Target, a Streptococcus protein containing a chorismate mutase domain: MGLETIRQDINAVDRQLIALLEKRMVLVDQVAAYKQIHDVPVLDQEREAEVLRSVSQQIRHKAFEPAILELFKTIMAVSRRYQTEQIAVGSNDDEAY

Starting binder, an antibody Fv: VH: EVKLQESGPSLVKPSQTLSLTCSVTGDSISSDTWSWIRQFPGNRLEYMGFVFEDGSTSYNPSLKSRISITRDTSKNQYYLDLNSVTTEDTAVYYCANLRRFYWGQGTTVTVSS VL: DIELTQSPATLSVTPGNSVSISCRASQSLYHPYHPIRLFWYQQKSHESPRLLIKYASKLASGIPSRFSGSGSGTDFTLSINSVETEDLAVYFCQQYNGGQLTFGGGTKLEIK

A model of the two together, with the target as the first chain:
């Protein structure tokens, strides 16, 4: 199997990954809207630790674990920056609890 | 009640750095996003930049090579530095929180020889 | 960058009459998961801007109901029903698309 064939297979996987990342960003937008309305902080350290534990548990080929965990940490960091930018202007005038 | 108060020099010479302070009372600056906005003679408003809750910044691209926004959470202050000013930078400078729509009173800075 | 064009630049009105101020964006402000981030401000002489309208149409707290906002996409309107003498001010629209923040050029409301 040649390098060009492997690259074509990677390209096909990347198309799926792009679609999933876009779907994930749609949900991140909804989370940002929720946090803005309810005045919730963007960072939730306990939630992010749970996400990483779940990712680690789902990884079947453990040689990939350090790389996949690093990717998820980056995904969460980028998602937090995006949420922060989305909520920088405007808030809902919710009544006090 | 949250209050924002600008302070700094009212006169700056061309080519120097304009440095302003925003003092915030009634809330912690580390838990929110804070901005600088200026208003030119003739009323035109211009967004300058944000400092976010994690200390990172976003700047108006027209100012990106000249602007720096920093903060000191222990003093509950954030700052504007605008380098290499010209007479075109003469304006009223506001600090503002645009999540809650708090504005300072503004401080007039004149750039003149 | 999203430009906001306000019209008219100046508006002169007799108290009791109604006015409309236009704000046109160079690109659609539609967002599928956030309210439209279009805001209206009032600025009286020697004061900082005061928020009137949030998200194109939501009246801000403490603002009289004679103020209203409408519009979507690229075309937005601030309406003042039965203008009062205290409404003498400059009015600005402002947008935020999650990365770029711009203001309209302003509309000066004068009272006859």
């Amino acid at each position: 199997m040649g390098l060009e064939t492997i690259r074509q297979d990677i390209n096909a996987v990347d198309r799926q990954l792009i679609a999933l990342l876009e779907k994930r960003m749609v949900l991140v937008d909804q989370v940002a809207a929720y946090k803005q309305i309810h005045d919730v902080p963007v960072l939730d350290q306990e939630r992010e630790a749970e996400v990483l534990r779940s990712v680690s548990q789902q990884i079947r080929h453990k040689a990939f674990e350090p790389a996949i965990l690093e990717l998820f940490k980056t995904i969460m960091a980028v998602s937090r920056r995006y949420q922060t930018e989305q909520i920088a202007v405007g808030s809902n005038d919710d009544e006090a609890y | 009640e949250v209050k924002l108060q600008e302070s700094g020099p009212s006169l700056v010479k061309p080519s120097q750095t304009l440095s302003l302070t925003c003092s915030v009372t009634g809330d912690s600056i580390s838990s929110d996003t804070w901005s600088w906005i200026r208003q030119f003679p003739g009323n035109r408003l211009e967004y300058m930049g944000f400092v976010f809750e994690d200390g990172s910044t976003s700047y108006n691209p027209s100012l990106k090579s000249r602007i720096s926004i920093t903060r000191d959470t222990s003093k509950n202050q954030y700052y504007l530095d605008l380098n290499s000013v010209t007479t075109e930078d003469t304006a009223v400078y506001y600090c503002a929180n645009l999540r809650r729509f708090y504005w300072g009173q503004g401080t007039t800075v004149t750039v003149s020889s | 960058d999203i430009e906001l064009t306000q019209s008219p630049a100046t508006l002169s009105v007799t108290p009791g009459n109604s006015v409309s101020i236009s704000c046109r964006a160079s690109q659609s402000l539609y967002h599928p998961y956030h309210p439209i981030r279009l805001f209206w401000y009032q600025q009286k002489s020697h004061e900082s801007p005061r928020l009137l309208i949030k998200y194109a149409s939501k009246l801000a707290s403490g603002i009289p109901s004679r103020f209203s906002g409408s519009g979507s996409g690229t075309d937005f309107t601030l309406s003042i029903n039965s203008v009062e003498t205290e409404d003498l001010a400059v009015y600005f629209c402002q947008q935020y698309n999650g990365g770029q923040l711009t203001f309209g050029g302003g509309t000066k409301l004068e009272i006859k």

The site comprises helical stretches of the target around Asp29 to Ile37 and Arg81 to Ile87, plus the loop from Ala88 onward. Binder residues carry H: (heavy chain) or L: (light chain) and are numbered sequentially along each chain; unprefixed residues are the target's.

Every structure and binding outcome here is computed, not measured. Each candidate is built on and compared with the reference, the best design so far, and its substitutions carry forward only if it becomes the new reference.

## Candidate 1

H:Ser56 in CDR-H2 hydrogen-bonds to Arg81, while H:Leu98 in CDR-H3 rests against Val89 and makes a backbone hydrogen bond with Gly90. What follows from valine in place of H:Ser56 and threonine in place of H:Leu98?

Result: The pair is predicted to impair binding severely, and no reliable complex emerges. Valine lacks serine's hydroxyl and threonine offers Val89 less nonpolar surface, so either could be responsible.

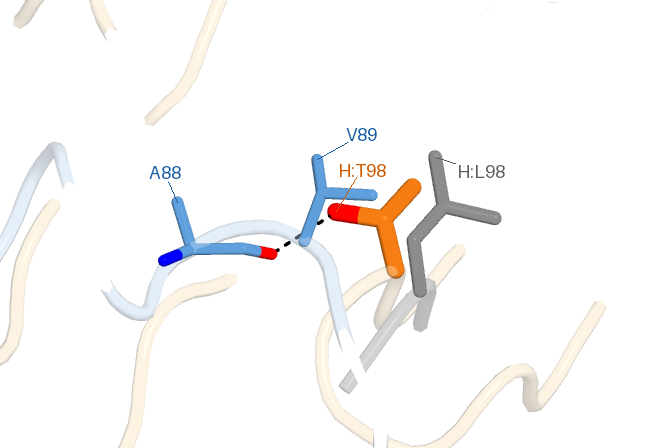
Threonine in place of H:Leu98 near Ala88 and Val89, with the old side chain gray, the new one orange and target residues blue. In every panel, a dashed line is a polar contact in that particular model; the text goes by what most predictions agree on, which may be fewer bonds.

## Candidate 2

H:Glu53 in CDR-H2 only grazes Val42 and Thr84. What does aspartate in place of H:Glu53 do?

Result: Predicted binding is essentially unchanged. Aspartate still brushes Thr84, and shortening so peripheral a side chain while keeping its charge probably costs little.

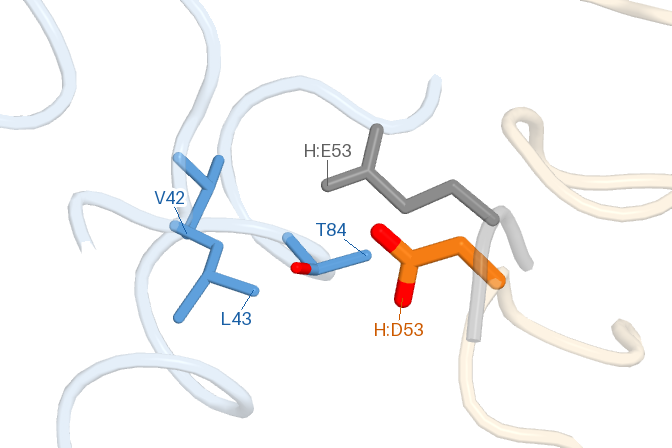
Aspartate in place of H:Glu53, with Val42, Leu43 and Thr84.

## Candidate 3

H:Arg99 in CDR-H3 forms a salt bridge with Asp39, lies against Ile87 and Ala88, and hydrogen-bonds to Ser91 and the Ile87 backbone. L:Arg37 in CDR-L1 hydrogen-bonds to the side chain and backbone of Gln86. How does the design fare with serine in place of H:Arg99 and glutamine in place of L:Arg37?

Result: This candidate is predicted to impair binding, and its placement is uncertain. Both substitutions give up reach and positive charge against an acidic site, a plausible cause, though their effects cannot be separated.

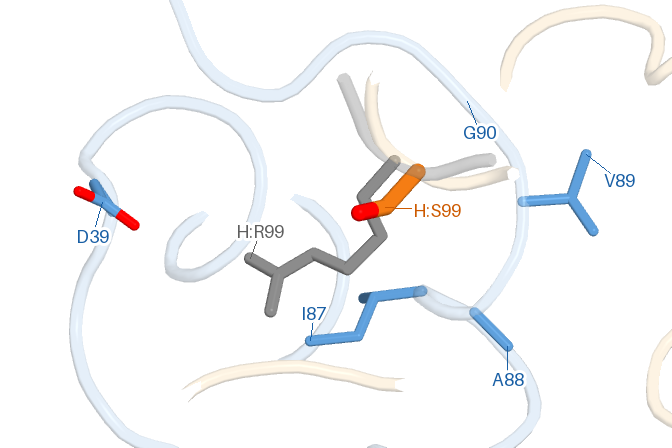
Serine in place of H:Arg99, with Asp39 and Ile87 through Gly90.

## Candidate 4

The ring of H:Phe101 in CDR-H3 lies against Gly90. What is the effect of glycine in place of H:Phe101?

Result: The substitution is predicted to impair binding, leaving no dependable model of the complex. Gly90 has no side chain, so a ring can sit close to its backbone; glycine presumably removes that cover and may loosen CDR-H3.

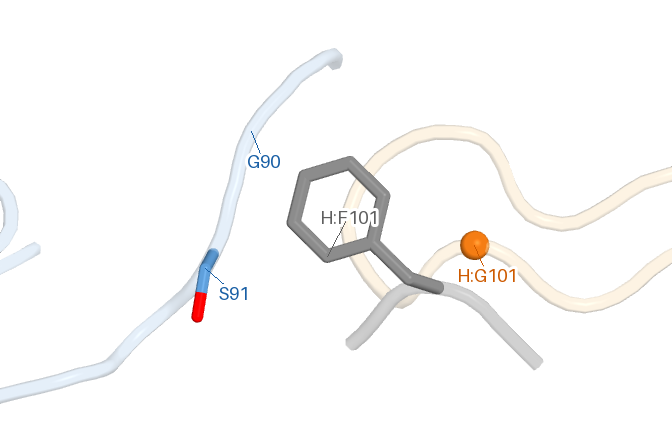
Glycine in place of H:Phe101, with Gly90 and Ser91.

## Candidate 5

L:Gly98 in CDR-L3 makes only glancing contact with Glu85 and Gln86. What happens with asparagine in place of L:Gly98?

Result: The binding prediction stays about level. Asparagine finds no lasting partner on the target, and L:Tyr55 stops packing against Ser91. The added amide seems to fall outside the working interface.

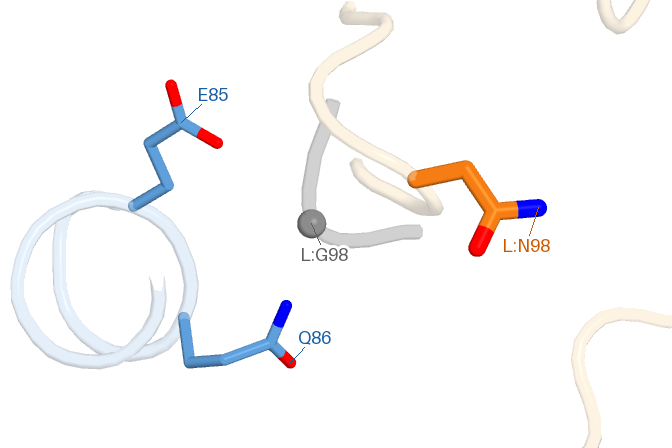
Asparagine in place of L:Gly98, with Glu85 and Gln86.

## Candidate 6

H:Phe52 in CDR-H2 sits against Arg81, Thr84 and Glu85. How does serine in place of H:Phe52 compare?

Result: Serine is predicted to impair binding greatly, and the binder has no convincing position on the target. Even polar helix residues expose carbon atoms that a ring can cover, and serine is probably too small to do so.

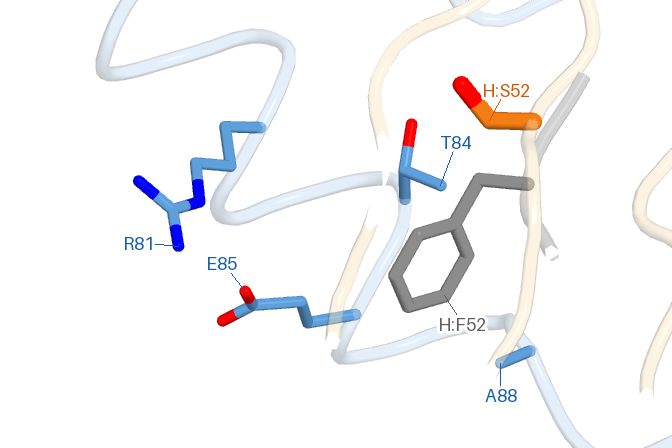
Serine in place of H:Phe52, with Arg81, Thr84, Glu85 and Ala88.

## Candidate 7

L:Tyr96 in CDR-L3 hydrogen-bonds to the Glu85 backbone and contacts Glu85, Ala88 and Val89. What does tryptophan in place of L:Tyr96 bring?

Result: No appreciable change in binding is predicted. Tryptophan keeps those contacts and adds a hydrogen bond to the Gln86 backbone, while L:Tyr55 loses its packing against Ser91. Either aromatic hydrogen-bond donor apparently serves.

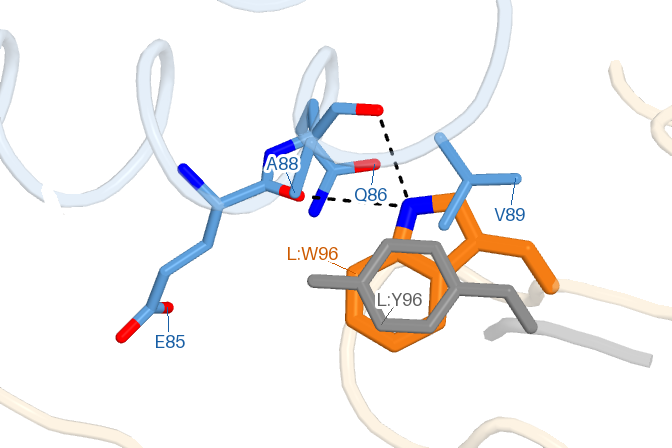
Tryptophan in place of L:Tyr96, with Glu85, Gln86, Ala88 and Val89.

## Candidate 8

L:Gln94 in CDR-L3 just reaches Val89. What comes of histidine in place of L:Gln94?

Result: Histidine is predicted to impair binding, although its contact with Val89 is equally faint. Packing against Ala88 passes from H:Phe50 to H:Phe52, L:Tyr33 leaves Gln30, and L:His34 leaves Ala32. The stiffer side chain may act indirectly by shifting the surrounding loops.

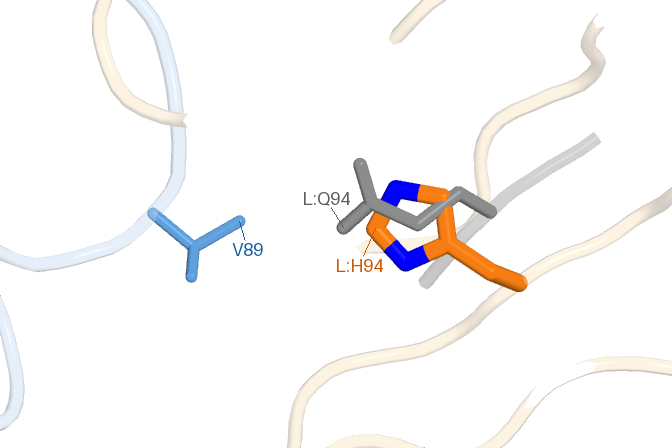
Histidine in place of L:Gln94, with Val89.

## Candidate 9

L:Ser61 in CDR-L2 has no persistent contact with the target. What is expected of threonine in place of L:Ser61?

Result: Modelled binding remains much the same. Threonine skims Asp94, while the H:Ser56 bond to Arg81 and the L:Tyr55 packing against Ser91 disappear. An extra methyl group at the rim probably matters little.

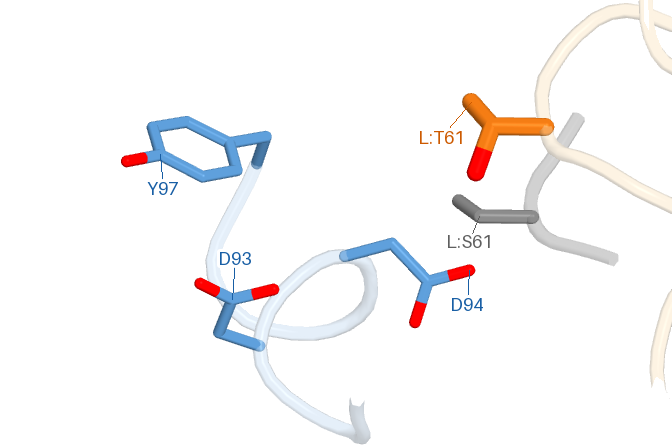
Threonine in place of L:Ser61, with Asp93, Asp94 and Tyr97.

## Candidate 10

L:Phe39, at the end of CDR-L1, presses against Val89 and Gly90. What about asparagine in place of L:Phe39?

Result: This substitution is predicted to impair binding, and the docking becomes unreliable. A small polar amide is likely a poor stand-in for a broad ring beside nonpolar Val89.

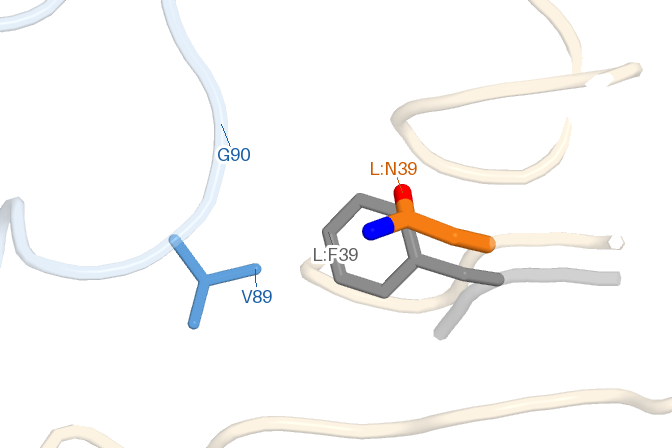
Asparagine in place of L:Phe39, with Val89 and Gly90.

## Candidate 11

L:Leu101 in CDR-L3 has marginal contact with Val89. How does phenylalanine in place of L:Leu101 turn out?

Result: It is predicted to impair binding sharply, with no trustworthy complex. So faint a contact does not explain this. The larger ring may crowd the space around Val89 or disturb the pairing of the heavy and light chains.

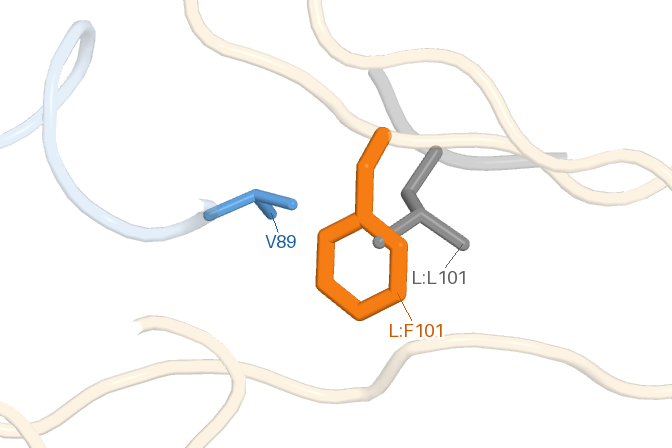
Phenylalanine in place of L:Leu101, with Val89.

## Candidate 12

L:Tyr55 in CDR-L2 lies along Gly90 and Ser91 and hydrogen-bonds to the Ser91 backbone. What follows from tryptophan in place of L:Tyr55?

Result: Tryptophan is predicted to improve binding, and this candidate becomes the reference. It still covers Gly90 and Ser91, reaches Gln36, and now hydrogen-bonds to Asn92. Elsewhere, H:Arg100 gains a salt bridge with Asp93, L:His34 bonds to Gln36, and H:Arg99 trades packing against Ile87 for a backbone bond with Ala88. The wider ring probably helps by spanning the target's helix and loop.

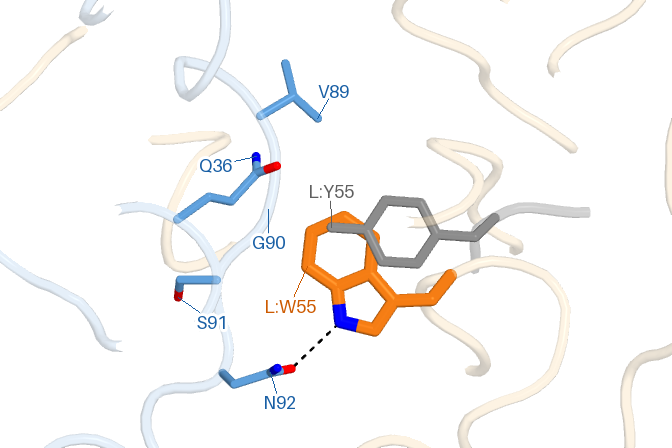
Tryptophan in place of L:Tyr55, with Gln36 and Val89 through Asn92.

## Candidate 13

L:His31 in CDR-L1 hydrogen-bonds to Asp29. What does arginine in place of L:His31 do?

Result: Arginine is predicted to improve binding and is carried into the new reference. It forms a salt bridge with Asp29 and hydrogen-bonds to Tyr82 and Gln86, so its charge and reach appear to suit this polar patch. L:His34 settles against Asp29 and L:Pro35 against Gln36, although L:Tyr33 leaves Val26 and Asp29, and H:Arg99 loses its salt bridge with Asp39.

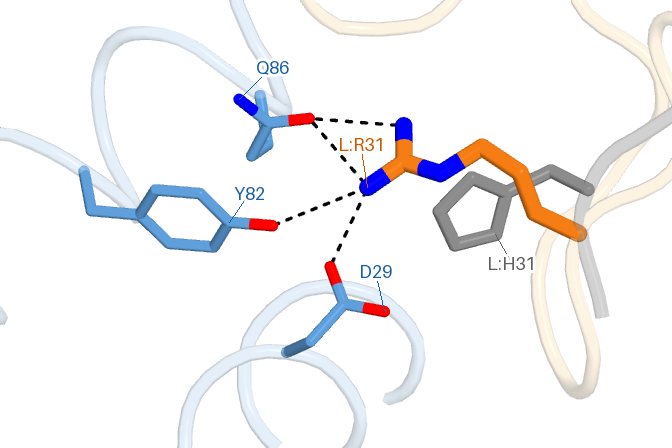
Arginine in place of L:His31, with Asp29, Tyr82 and Gln86.

## Candidate 14

In the current reference, L:Ser61 lightly brushes Asp94 and Ala96. What is the effect of lysine in place of L:Ser61?

Result: Predicted binding hardly moves. Lysine lies against Asp94 and Tyr97 without forming a salt bridge; H:Tyr102 gains a hydrogen bond to Glu95, and L:Arg31 loses its bond to Tyr82. Contacts with the target's probably flexible tail may be worth little here.

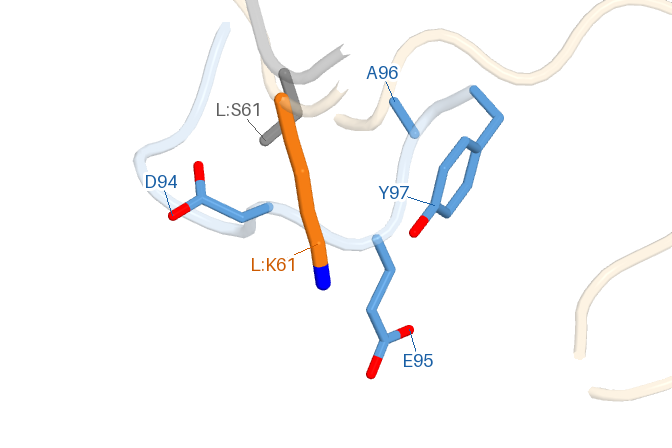
Lysine in place of L:Ser61, with Asp94 through Tyr97.

## Candidate 15

L:His34 in CDR-L1 hydrogen-bonds to the side chain and backbone of Asp29 and contacts Ala32 and Ala33. L:Trp55 covers Gln36, Gly90 and Ser91. What happens with isoleucine in place of L:His34 and tyrosine in place of L:Trp55?

Result: Together they are predicted to impair binding. Isoleucine touches Asp29 and Gln30, but its side chain cannot hydrogen-bond, and tyrosine merely grazes the residues tryptophan covered. H:Leu98 also leaves Val89, and H:Thr33 and H:Phe52 replace H:Arg99 against Ala88. Undoing the earlier tryptophan substitution likely contributes, but isoleucine's share is unknown.

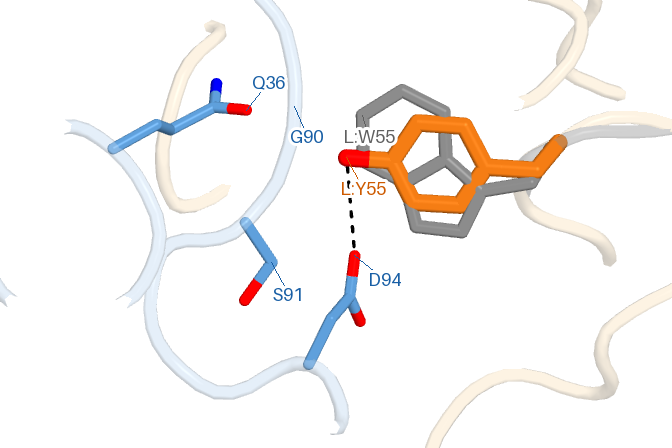
Tyrosine in place of L:Trp55, with the old binder laid onto the new pose beside Gln36, Gly90, Ser91 and Asp94.

## Candidate 16

H:Arg99 now rests on Ala88 and makes backbone hydrogen bonds with Ala88 and Ser91, while L:Arg31 engages Asp29, Tyr82 and Gln86. How does the design fare with phenylalanine in place of H:Arg99 and tyrosine in place of L:Arg31?

Result: This combination is predicted to impair binding heavily, and no credible arrangement is found. Tyrosine cannot form the Asp29 salt bridge, and a rigid phenylalanine may fit poorly against the target's loop. Either or both could account for the loss.

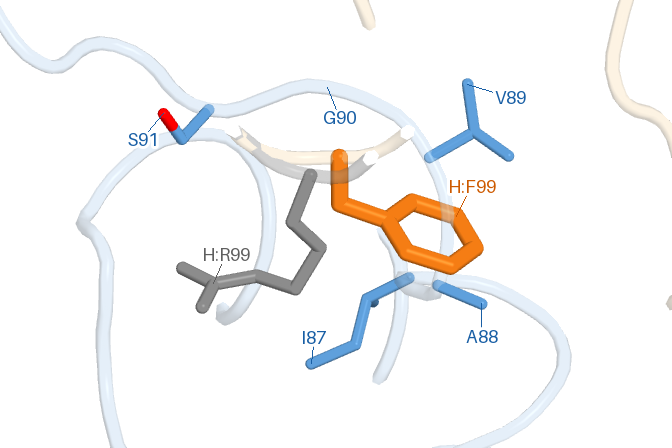
Phenylalanine in place of H:Arg99, with the variant laid onto the earlier design's pose beside Ile87 through Ser91.

## Candidate 17

H:Phe101 lies against Gly90, and L:His34 bonds to Asp29 while contacting Ala32 and Ala33. What comes of tyrosine in place of H:Phe101 and tyrosine in place of L:His34?

Result: The pair is predicted to improve binding and joins the reference. H:Tyr101 keeps Gly90, extends to Ser91 and Asp94, and hydrogen-bonds to the Ser91 backbone; L:Tyr34 preserves histidine's contacts. H:Phe50 reaches Val89, H:Ser58 bonds to Glu85, H:Thr57 loses Arg81, and L:Lys54 shifts its hydrogen bond from the Ser91 backbone to that of Asn92. Rings that both pack and hydrogen-bond plausibly suit these spots, but neither substitution can be credited alone.

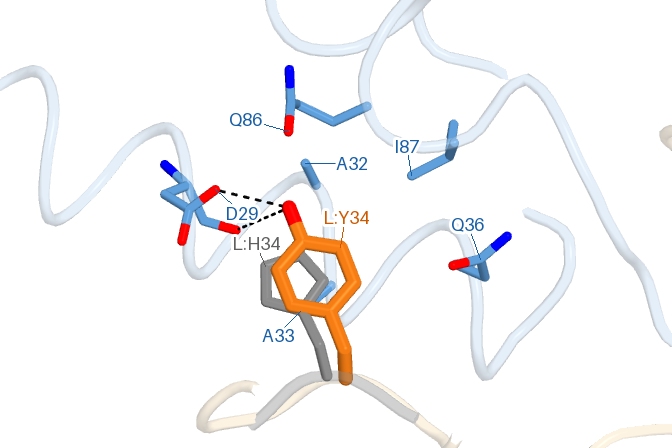
Tyrosine in place of L:His34, with Asp29, Ala32, Ala33, Gln36, Gln86 and Ile87.

## The final design

The best design overall is candidate 17: VH: EVKLQESGPSLVKPSQTLSLTCSVTGDSISSDTWSWIRQFPGNRLEYMGFVFEDGSTSYNPSLKSRISITRDTSKNQYYLDLNSVTTEDTAVYYCANLRRYYWGQGTTVTVSS VL: DIELTQSPATLSVTPGNSVSISCRASQSLYRPYYPIRLFWYQQKSHESPRLLIKWASKLASGIPSRFSGSGSGTDFTLSINSVETEDLAVYFCQQYNGGQLTFGGGTKLEIK

It carries L:Trp55, L:Arg31, L:Tyr34 and H:Tyr101. Its interface is modelled with confidence, and it is predicted to improve binding greatly over the start.

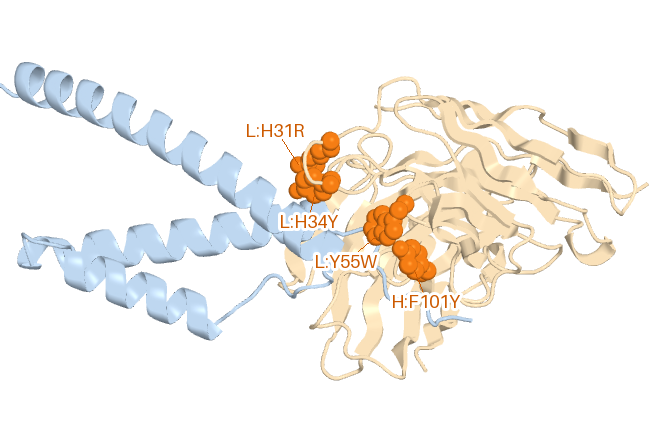
The whole final complex, with the target pale blue, the binder pale orange and side chains that differ from the start as orange spheres.

## What this target wants

The predictions favor nonpolar and aromatic cover for Ala88 through Ser91, supplied by H:Phe50, H:Leu98, L:Phe39 and the rings at H:101, L:55 and L:96. Tryptophan is preferred to tyrosine at L:55, while either serves at L:96. H:Phe52 provides a further ring against Thr84 and Glu85.

At Asp29 they favor a long, positive side chain at L:31, accompanied by a hydrogen-bonding ring at L:34. The arginines at H:99 and L:37 are sensible to keep, though neither is tested alone. The rim positions H:53, L:61 and L:98 accept the substitutions tried without predicted gain.

The predictions argue against shrinking the rings at H:52, H:101 or L:39, and against introducing rings at L:94 or L:101, where there may be little room despite only faint contact with Val89.